Researcher: The binder covers a largely hydrophobic surface formed by two helical stretches and their adjoining loops. The target is a pyridoxamine 5'-phosphate oxidase N-terminal domain-containing protein from the Microgenomates group.

The target sequence, possibly a single domain, is: MKNREALKYIKDFLNNNFQMVIATNGKHPWIATVYYSTDKDLNIYFLSDPNTIHCRHIAKNPKIALSIADSPQKPASKKKGLQIYGLAEKISGMHKIVYALNLWRRTLGVTSNLYTYEGMLKKAVKGRMYKVIPKKIKFFNEELWDEGKEPILEV

The starting minibinder, 73 residues long, is: DDADSLSPEDLKLLKKFLHFMGLNDELWDEFLSKLKKRGMSPKSVGSIMEEFLDKVPEEKKEMMQLFIEFLKN

Predicted structure:
Amino acid sequence: MKNREALKYIKDFLNNNFQMVIATNGKHPWIATVYYSTDKDLNIYFLSDPNTIHCRHIAKNPKIALSIADSPQKPASKKKGLQIYGLAEKISGMHKIVYALNLWRRTLGVTSNLYTYEGMLKKAVKGRMYKVIPKKIKFFNEELWDEGKEPILEV
Amino acid sequence: DDADSLSPEDLKLLKKFLHFMGLNDELWDEFLSKLKKRGMSPKSVGSIMEEFLDKVPEEKKEMMQLFIEFLKN
């Protein structure tokens, strides 16, 4: 009931955003900002150079965290964002077609600016595809829940 | 194994994208026929898209070329 309603808000939030900060684990923690796309099952896809620090970390440890937040936020405004624990893995190139098509669909649904889509593709051309399978999702939305009262969904 | 093919839903989305790029249903049927013969891969999709570039309106050609480059690399 409320979990199904929370999933609808999570899907809407994912579809209205384009970048995430991914946190990875290696000799030390690391972060990177990457563009992403999603599928209907909440899997999250990104393209990145396998030789980057975050991708080298993923190759040895698939456990990652990620954050997506509305920006900019004023200090007193009600906050909205996603915090996710998930498993990241490099996947086959066939998903490149799915990634590009979903990114196109989402840019038309959120913006009509074709330059945004072209900009994302230009950055993605030489990357390798990674999939994040979410395991825990915290959707904080102070319009819906007081701070600390938001649910953590296990998936 | 990783999926080496597009789902029916993904094919429907590809069709919508190609219609957005100016290809009518007859050109989609040609595209799909070539794809079935060459096999499902990013390079095959990109190569076939290249063959249809002259059917894409001028203002959309750069976007299609980027999509093709993305798939072939």

How do they meet?

Modeller: The binder's first helix lies against target Val98, Leu101 and Trp104, while its fourth covers target Ala100 and the stretch from Leu114 to Val125. Binder loops flank target Met94. All structures and outcomes here are computed predictions of binding, based on how a model scores the interface, and none is measured.

Researcher: What happens with serine in place of Glu62 and methionine in place of Phe67, both in the binder's fourth helix?

Modeller: That is a predicted gain, and both substitutions carry forward. Glu62 only grazes the target, and Ser62 makes no lasting contact. Met67 keeps the phenylalanine's contact with target Ala100 but gives up target Leu101. Elsewhere, binder Glu9 forms a salt bridge with target Lys40. Neither substitution can take the credit alone.

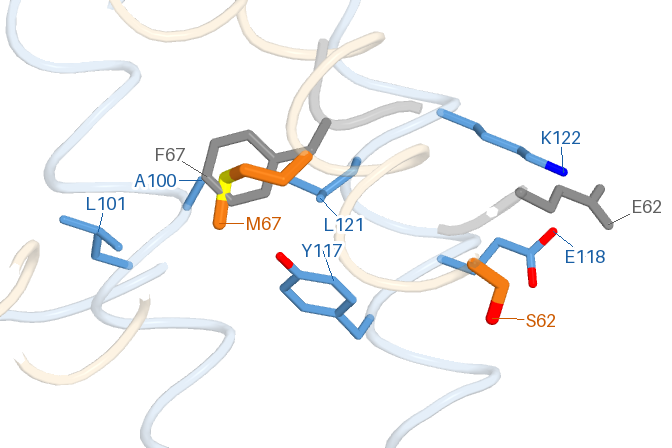
Methionine in place of Phe67 and serine in place of Glu62, old side chains gray and new ones orange, with target residues including Ala100, Leu101 and Glu118 in blue. Each close-up shows one of several predicted models, with close polar atoms joined by dashes; the discussion ignores those that don't recur across predictions.

Researcher: In the first helix, what about phenylalanine in place of Leu13 and glutamine in place of Leu14?

Modeller: The variant ranks far lower than the best design so far. Both leucines rest against target Leu101, whereas Phe13 lies against target Arg105 and polar Gln14 hardly reaches the surface. Binder Phe17 also loses target Leu101, so stripping that residue's hydrophobic cover is a likely cause.

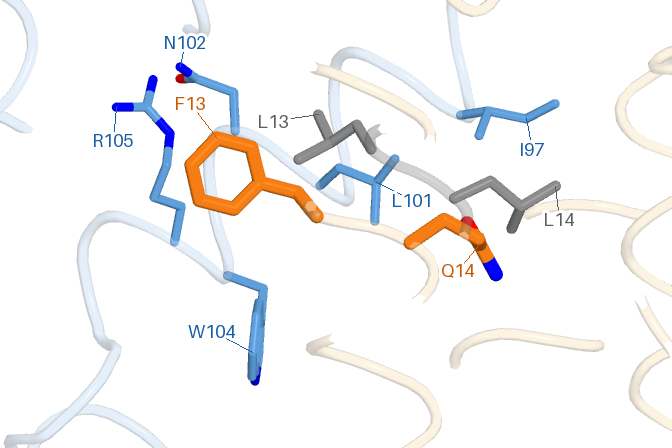
Phenylalanine in place of Leu13 and glutamine in place of Leu14, with target Ile97, Leu101 and Arg105.

Researcher: And serine in place of Met40, in a loop, with glutamate in place of Met67?

Modeller: Together they are predicted to be very damaging. The methionines touch target Met94 and Ala100 respectively, but the variant cannot be placed reliably, so its contacts are unknown. Burying a carboxylate beside target Ala100 would plausibly be costly.

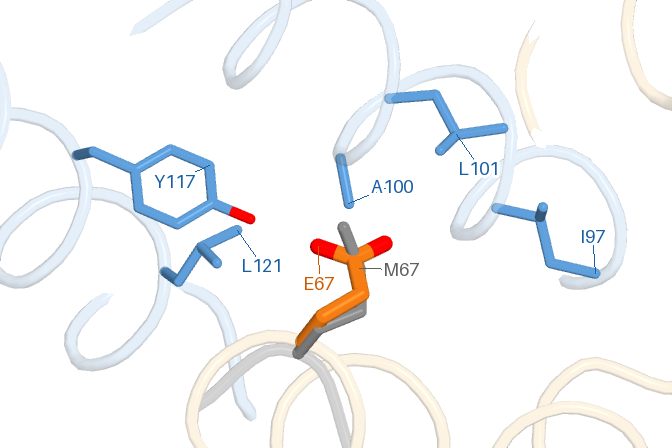
Glutamate in place of Met67, overlaid on the earlier design's pose, with target Ala100, Leu101 and Leu121.

Researcher: How does methionine in place of Phe20 fare alongside alanine in place of Leu66?

Modeller: The pair is predicted to be tolerated, ranking about level, and is not kept. In the first helix, Met20 preserves the ring's contacts with target Trp104 and Leu108. In the fourth, Ala66 retains target Lys122 but loses target Tyr117, Glu118 and Leu121. Binder Ser62 gains a hydrogen bond to target Glu118 and binder Met67 reaches target Leu121, which may compensate.

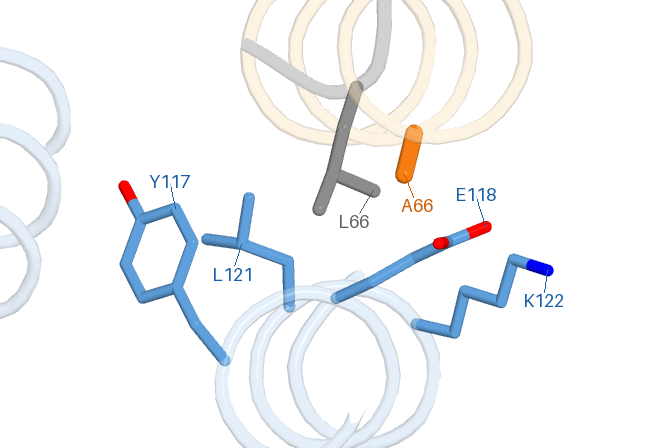
Alanine in place of Leu66, with target Tyr117, Glu118, Leu121 and Lys122.

Researcher: What of lysine in place of Asp4, histidine in place of Phe20 and lysine in place of Glu69?

Modeller: The rank is essentially unchanged, so the best design so far stands. Binder positions 4 and 69 make no stable contact with either charge. His20 loses target Leu108 but stays against target Trp104, which suggests a smaller, more polar ring can serve there.

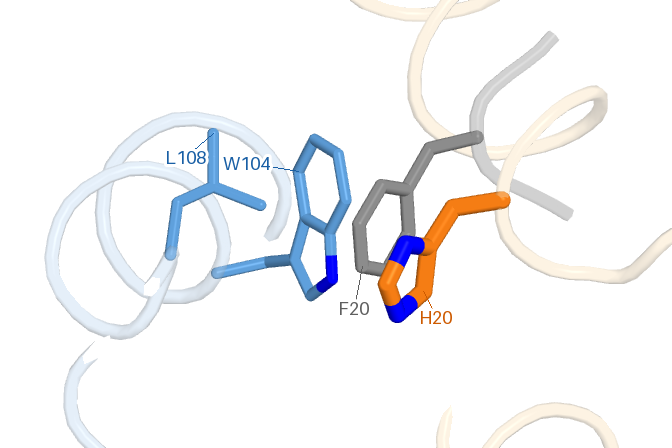
Histidine in place of Phe20, with target Trp104 and Leu108.

Researcher: Suppose lysine in place of Asp4 and histidine in place of Phe20 come with glutamine in place of Asp10?

Modeller: This variant is about equal by the score, and nothing carries forward. Lys4 stays free of the target, His20 again meets target Trp104, and Gln10, in the first helix, touches target Val98 as the aspartate does. That contact apparently needs no negative charge.

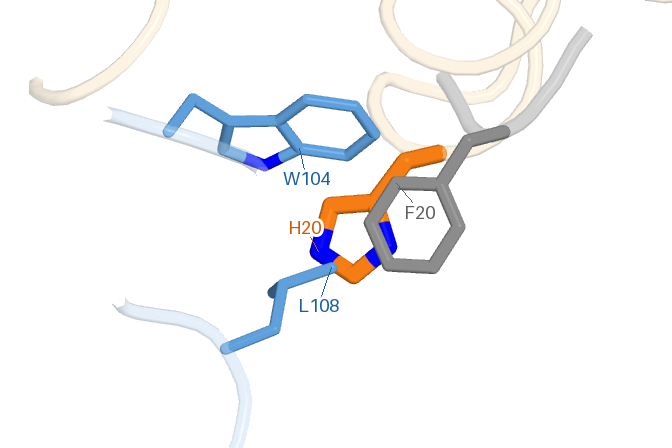
Histidine in place of Phe20, beside target Trp104 and Leu108.

Researcher: In the loops, what comes of phenylalanine in place of Leu6 and lysine in place of Met40?

Modeller: A predicted loss. Phe6 keeps the leucine's partners, target Met94 and Ile97, and binder Lys40 still touches target Met94. The salt bridge from binder Glu9 disappears, but it also does so in a variant that ranks level, so the contacts leave this result unexplained.

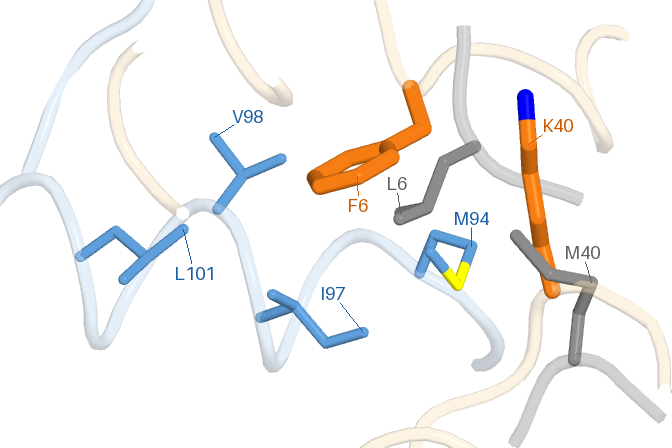
Phenylalanine in place of Leu6 and lysine in place of Met40, with target Met94 and Ile97.

Researcher: Consider isoleucine in place of Leu13, leucine in place of Phe17 and tryptophan in place of Met63.

Modeller: That variant ranks far worse. Ile13 keeps target Leu101 and adds target Arg105, while Leu17 holds target Trp104 but no longer spans to target Leu101. In the fourth helix, bulky Trp63 trades the methionine's contact with target Trp104 for target Leu114, Tyr117 and Glu118. The new contacts may not make up for disturbed packing at the centre.

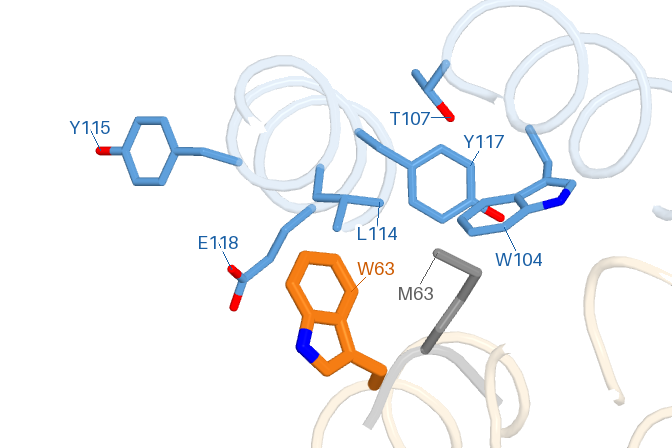
Tryptophan in place of Met63, with target Trp104, Leu114, Tyr117 and Glu118.

Researcher: What about alanine in place of Leu6, valine in place of Leu13 and proline in place of Leu71?

Modeller: The predicted loss is large. Between them, the leucines cover target Met94, Ile97 and Leu101, and no trustworthy arrangement emerges for the variant. Shorter side chains offer less hydrophobic surface, and proline may distort the end of the fourth helix, but these effects cannot be separated.

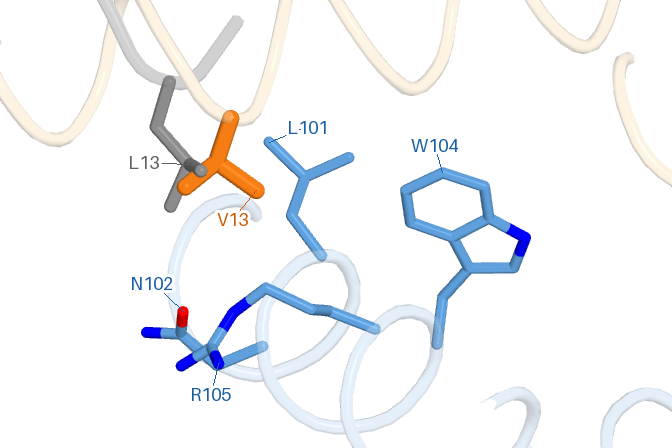
Valine in place of Leu13, with target Leu101, Asn102, Trp104 and Arg105.

Researcher: And methionine in place of Leu6, methionine in place of Phe17 and arginine in place of Asn73?

Modeller: The combination is far inferior by the score. Both methionines keep their predecessors' partners. At the binder's tail, where the asparagine rests on target Val125, Arg73 adds hydrogen bonds to the backbone of target Val125 and Gly127 but brings positive charge near target Arg128. Repulsion there, or losing the ring at binder position 17, could outweigh those bonds.

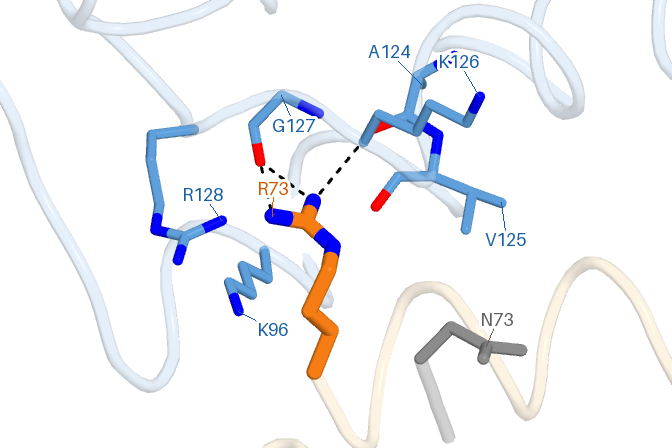
Arginine in place of Asn73, with target Val125, Lys126, Gly127 and Arg128.

Researcher: How about leucine in place of Phe17, leucine in place of Met40 and phenylalanine in place of Met67?

Modeller: It ranks lower. Leu40 maintains the contact with target Met94, and the restored Phe67 touches target Leu121 as well as target Ala100. Leu17 again falls short of target Leu101. That makes it a suspect, although it never appears alone.

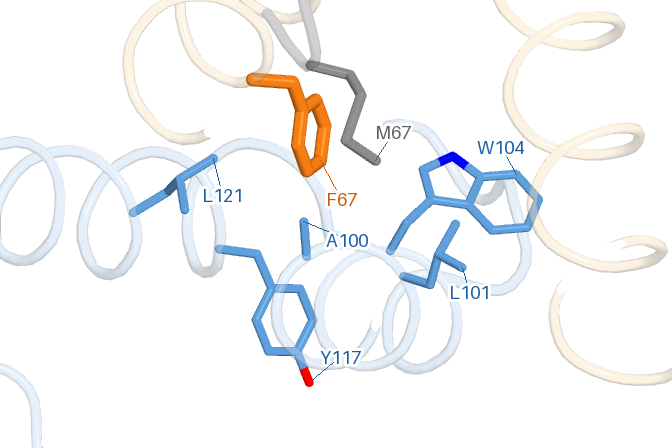
Phenylalanine in place of Met67, with target Ala100, Leu101 and Leu121.

Researcher: What follows from aspartate in place of Glu9, valine in place of Phe17 and methionine in place of Phe70?

Modeller: A large predicted loss, with the binder shifting on the target. Phe70 nestles among target Leu47, Lys96, Tyr99, Ala100, Leu121 and Ala124. Met70 keeps only part of that pocket and lacks the backbone hydrogen bond to target Lys96. Val17 leaves target Leu101 and Trp104 for target Ile97, and the shorter Asp9 loses the salt bridge. The two rings probably help seat the helices.

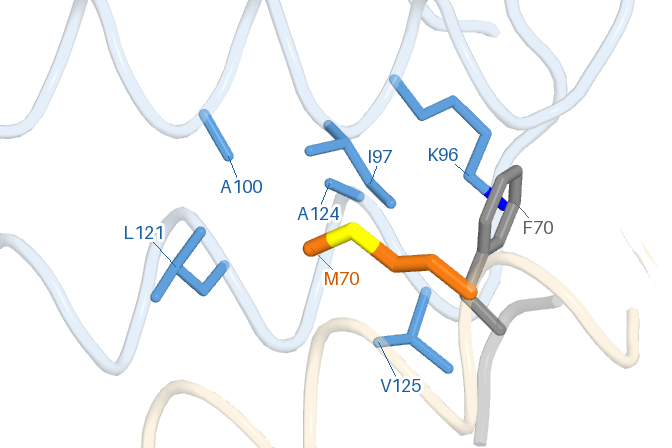
Methionine in place of Phe70, with the old binder overlaid on the new pose, beside target Lys96, Ala100, Leu121 and Val125.

Researcher: What about methionine in place of Ala3, glutamine in place of Asp10 and glutamine in place of Met40?

Modeller: This ranks higher and becomes the best design so far. Ala3, in the opening loop, has no lasting contact, whereas Met3 reaches target Met94, His95 and Val98. Binder Asp1 also gains hydrogen bonds to target Ser92 and His95. Gln10 stays on target Val98, and Gln40 mostly withdraws from target Met94. The added hydrophobic cover from Met3 is a plausible explanation, though no variant isolates it.

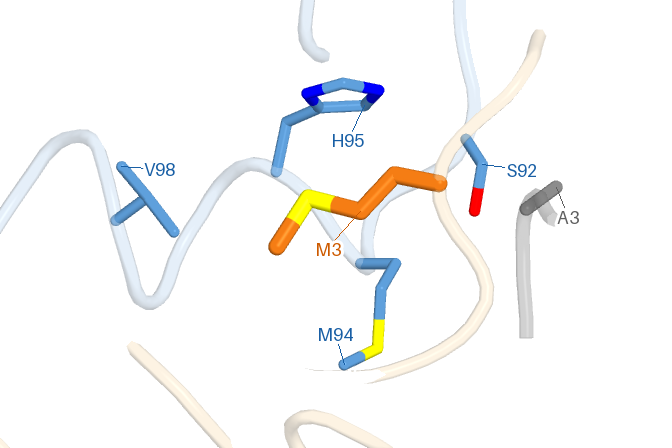
Methionine in place of Ala3, with target Ser92, Met94, His95 and Val98.

Researcher: From there, how do aspartate in place of Glu9 and valine in place of Gln40 fare?

Modeller: They are predicted to be damaging. Neither acid at binder position 9 holds the target here. Val40 restores contact with target Met94, yet binder Asp1 loses its hold on target Ser92. An extra hydrophobic contact evidently does not guarantee a better prediction.

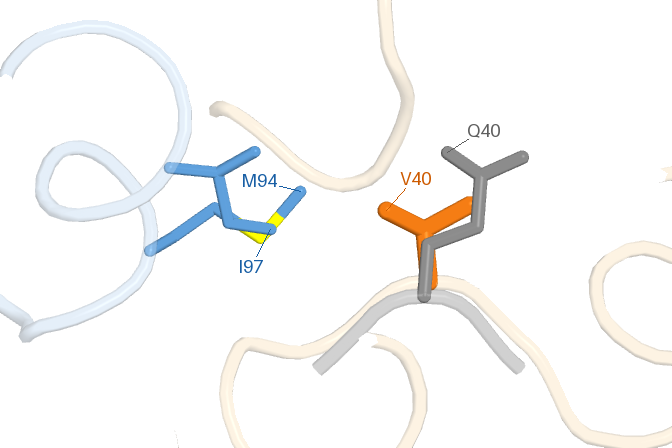
Valine in place of Gln40, with target Met94 and Ile97.

Researcher: And phenylalanine in place of Leu14 with isoleucine in place of Glu69?

Modeller: That pair is inferior by the score. Phe14 touches target Leu101 as the leucine does, while Ile69 only brushes target Val125, which Glu69 contacts in the best design so far. Binder Asp1 and Pro42 lose target Ser92 and Ile97 respectively. The larger ring might nudge the packing, but the contacts don't settle it.

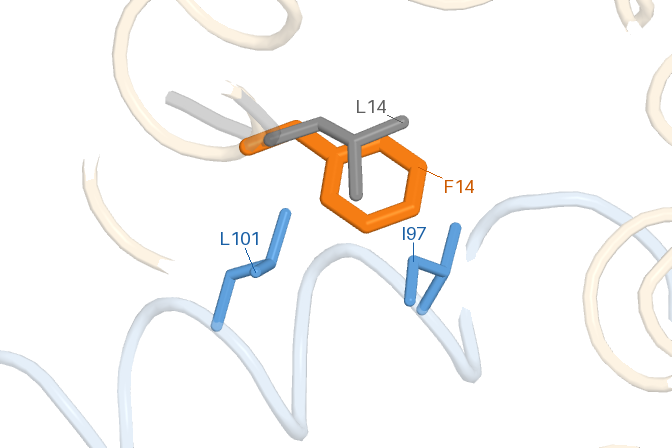
Phenylalanine in place of Leu14, with target Ile97 and Leu101.

Researcher: What happens with glutamate in place of Lys43, lysine in place of Glu69 and threonine in place of Asn73?

Modeller: The set is predicted to be advantageous, and all three are kept. Binder position 43, in the third helix, has no stable contact before or after. Lys69 and Thr73 lie against target Val125, like the residues they replace. Some contacts from the binder's opening loop even lapse, so the contacts do not account for the gain.

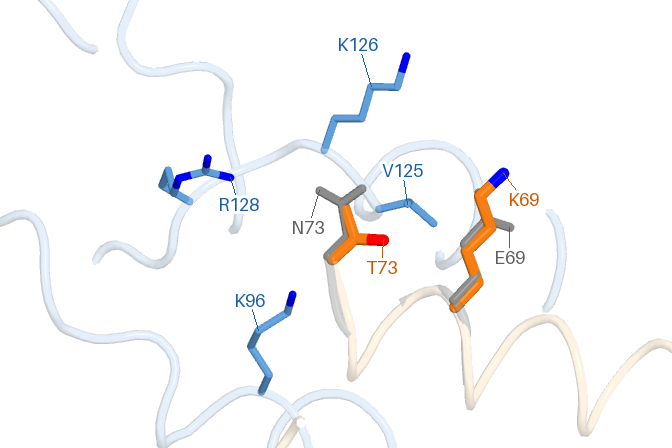
Threonine in place of Asn73 and lysine in place of Glu69, with target Lys96, Val125, Lys126 and Arg128.

Researcher: Which design is best overall?

Modeller: That one, which ranks far better than the start and has a confidently predicted interface. It carries Met3, Gln10, Gln40, Glu43, Ser62, Met67, Lys69 and Thr73.

Its sequence is: DDMDSLSPEQLKLLKKFLHFMGLNDELWDEFLSKLKKRGQSPESVGSIMEEFLDKVPEEKKSMMQLMIKFLKT

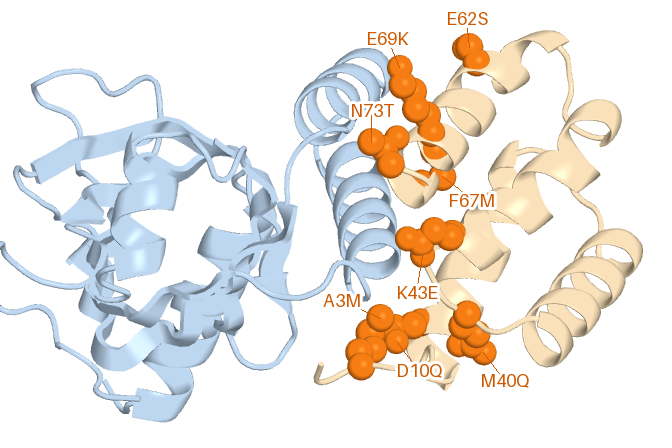
The whole final complex, with the target pale blue, the binder pale orange and the side chains that differ from the start as orange spheres.

Researcher: So what does this target want from a binder?

Modeller: The predictions favor a closely fitted hydrophobic face. In the first helix, that means leucines at 13 and 14 against target Leu101, and phenylalanine at 17 spanning target Leu101 and Trp104. In the fourth, it means methionine at 63, methionine at 67 over target Ala100, and phenylalanine at 70 in the pocket beside target Leu47 and Leu121. At the edges, the favored design has a long nonpolar side chain at 3 reaching target Met94 and Val98, and a small neutral one at 73 against target Val125. Binder positions 4, 10, 20 and 66 appear more forgiving.

The predictions disfavor variants that put a charge at binder position 67, place arginine near target Arg128, add proline to the fourth helix, reshape the leucines at 13 and 14, or remove the rings at 17 and 70. Since every variant combines substitutions, each of these preferences remains an inference.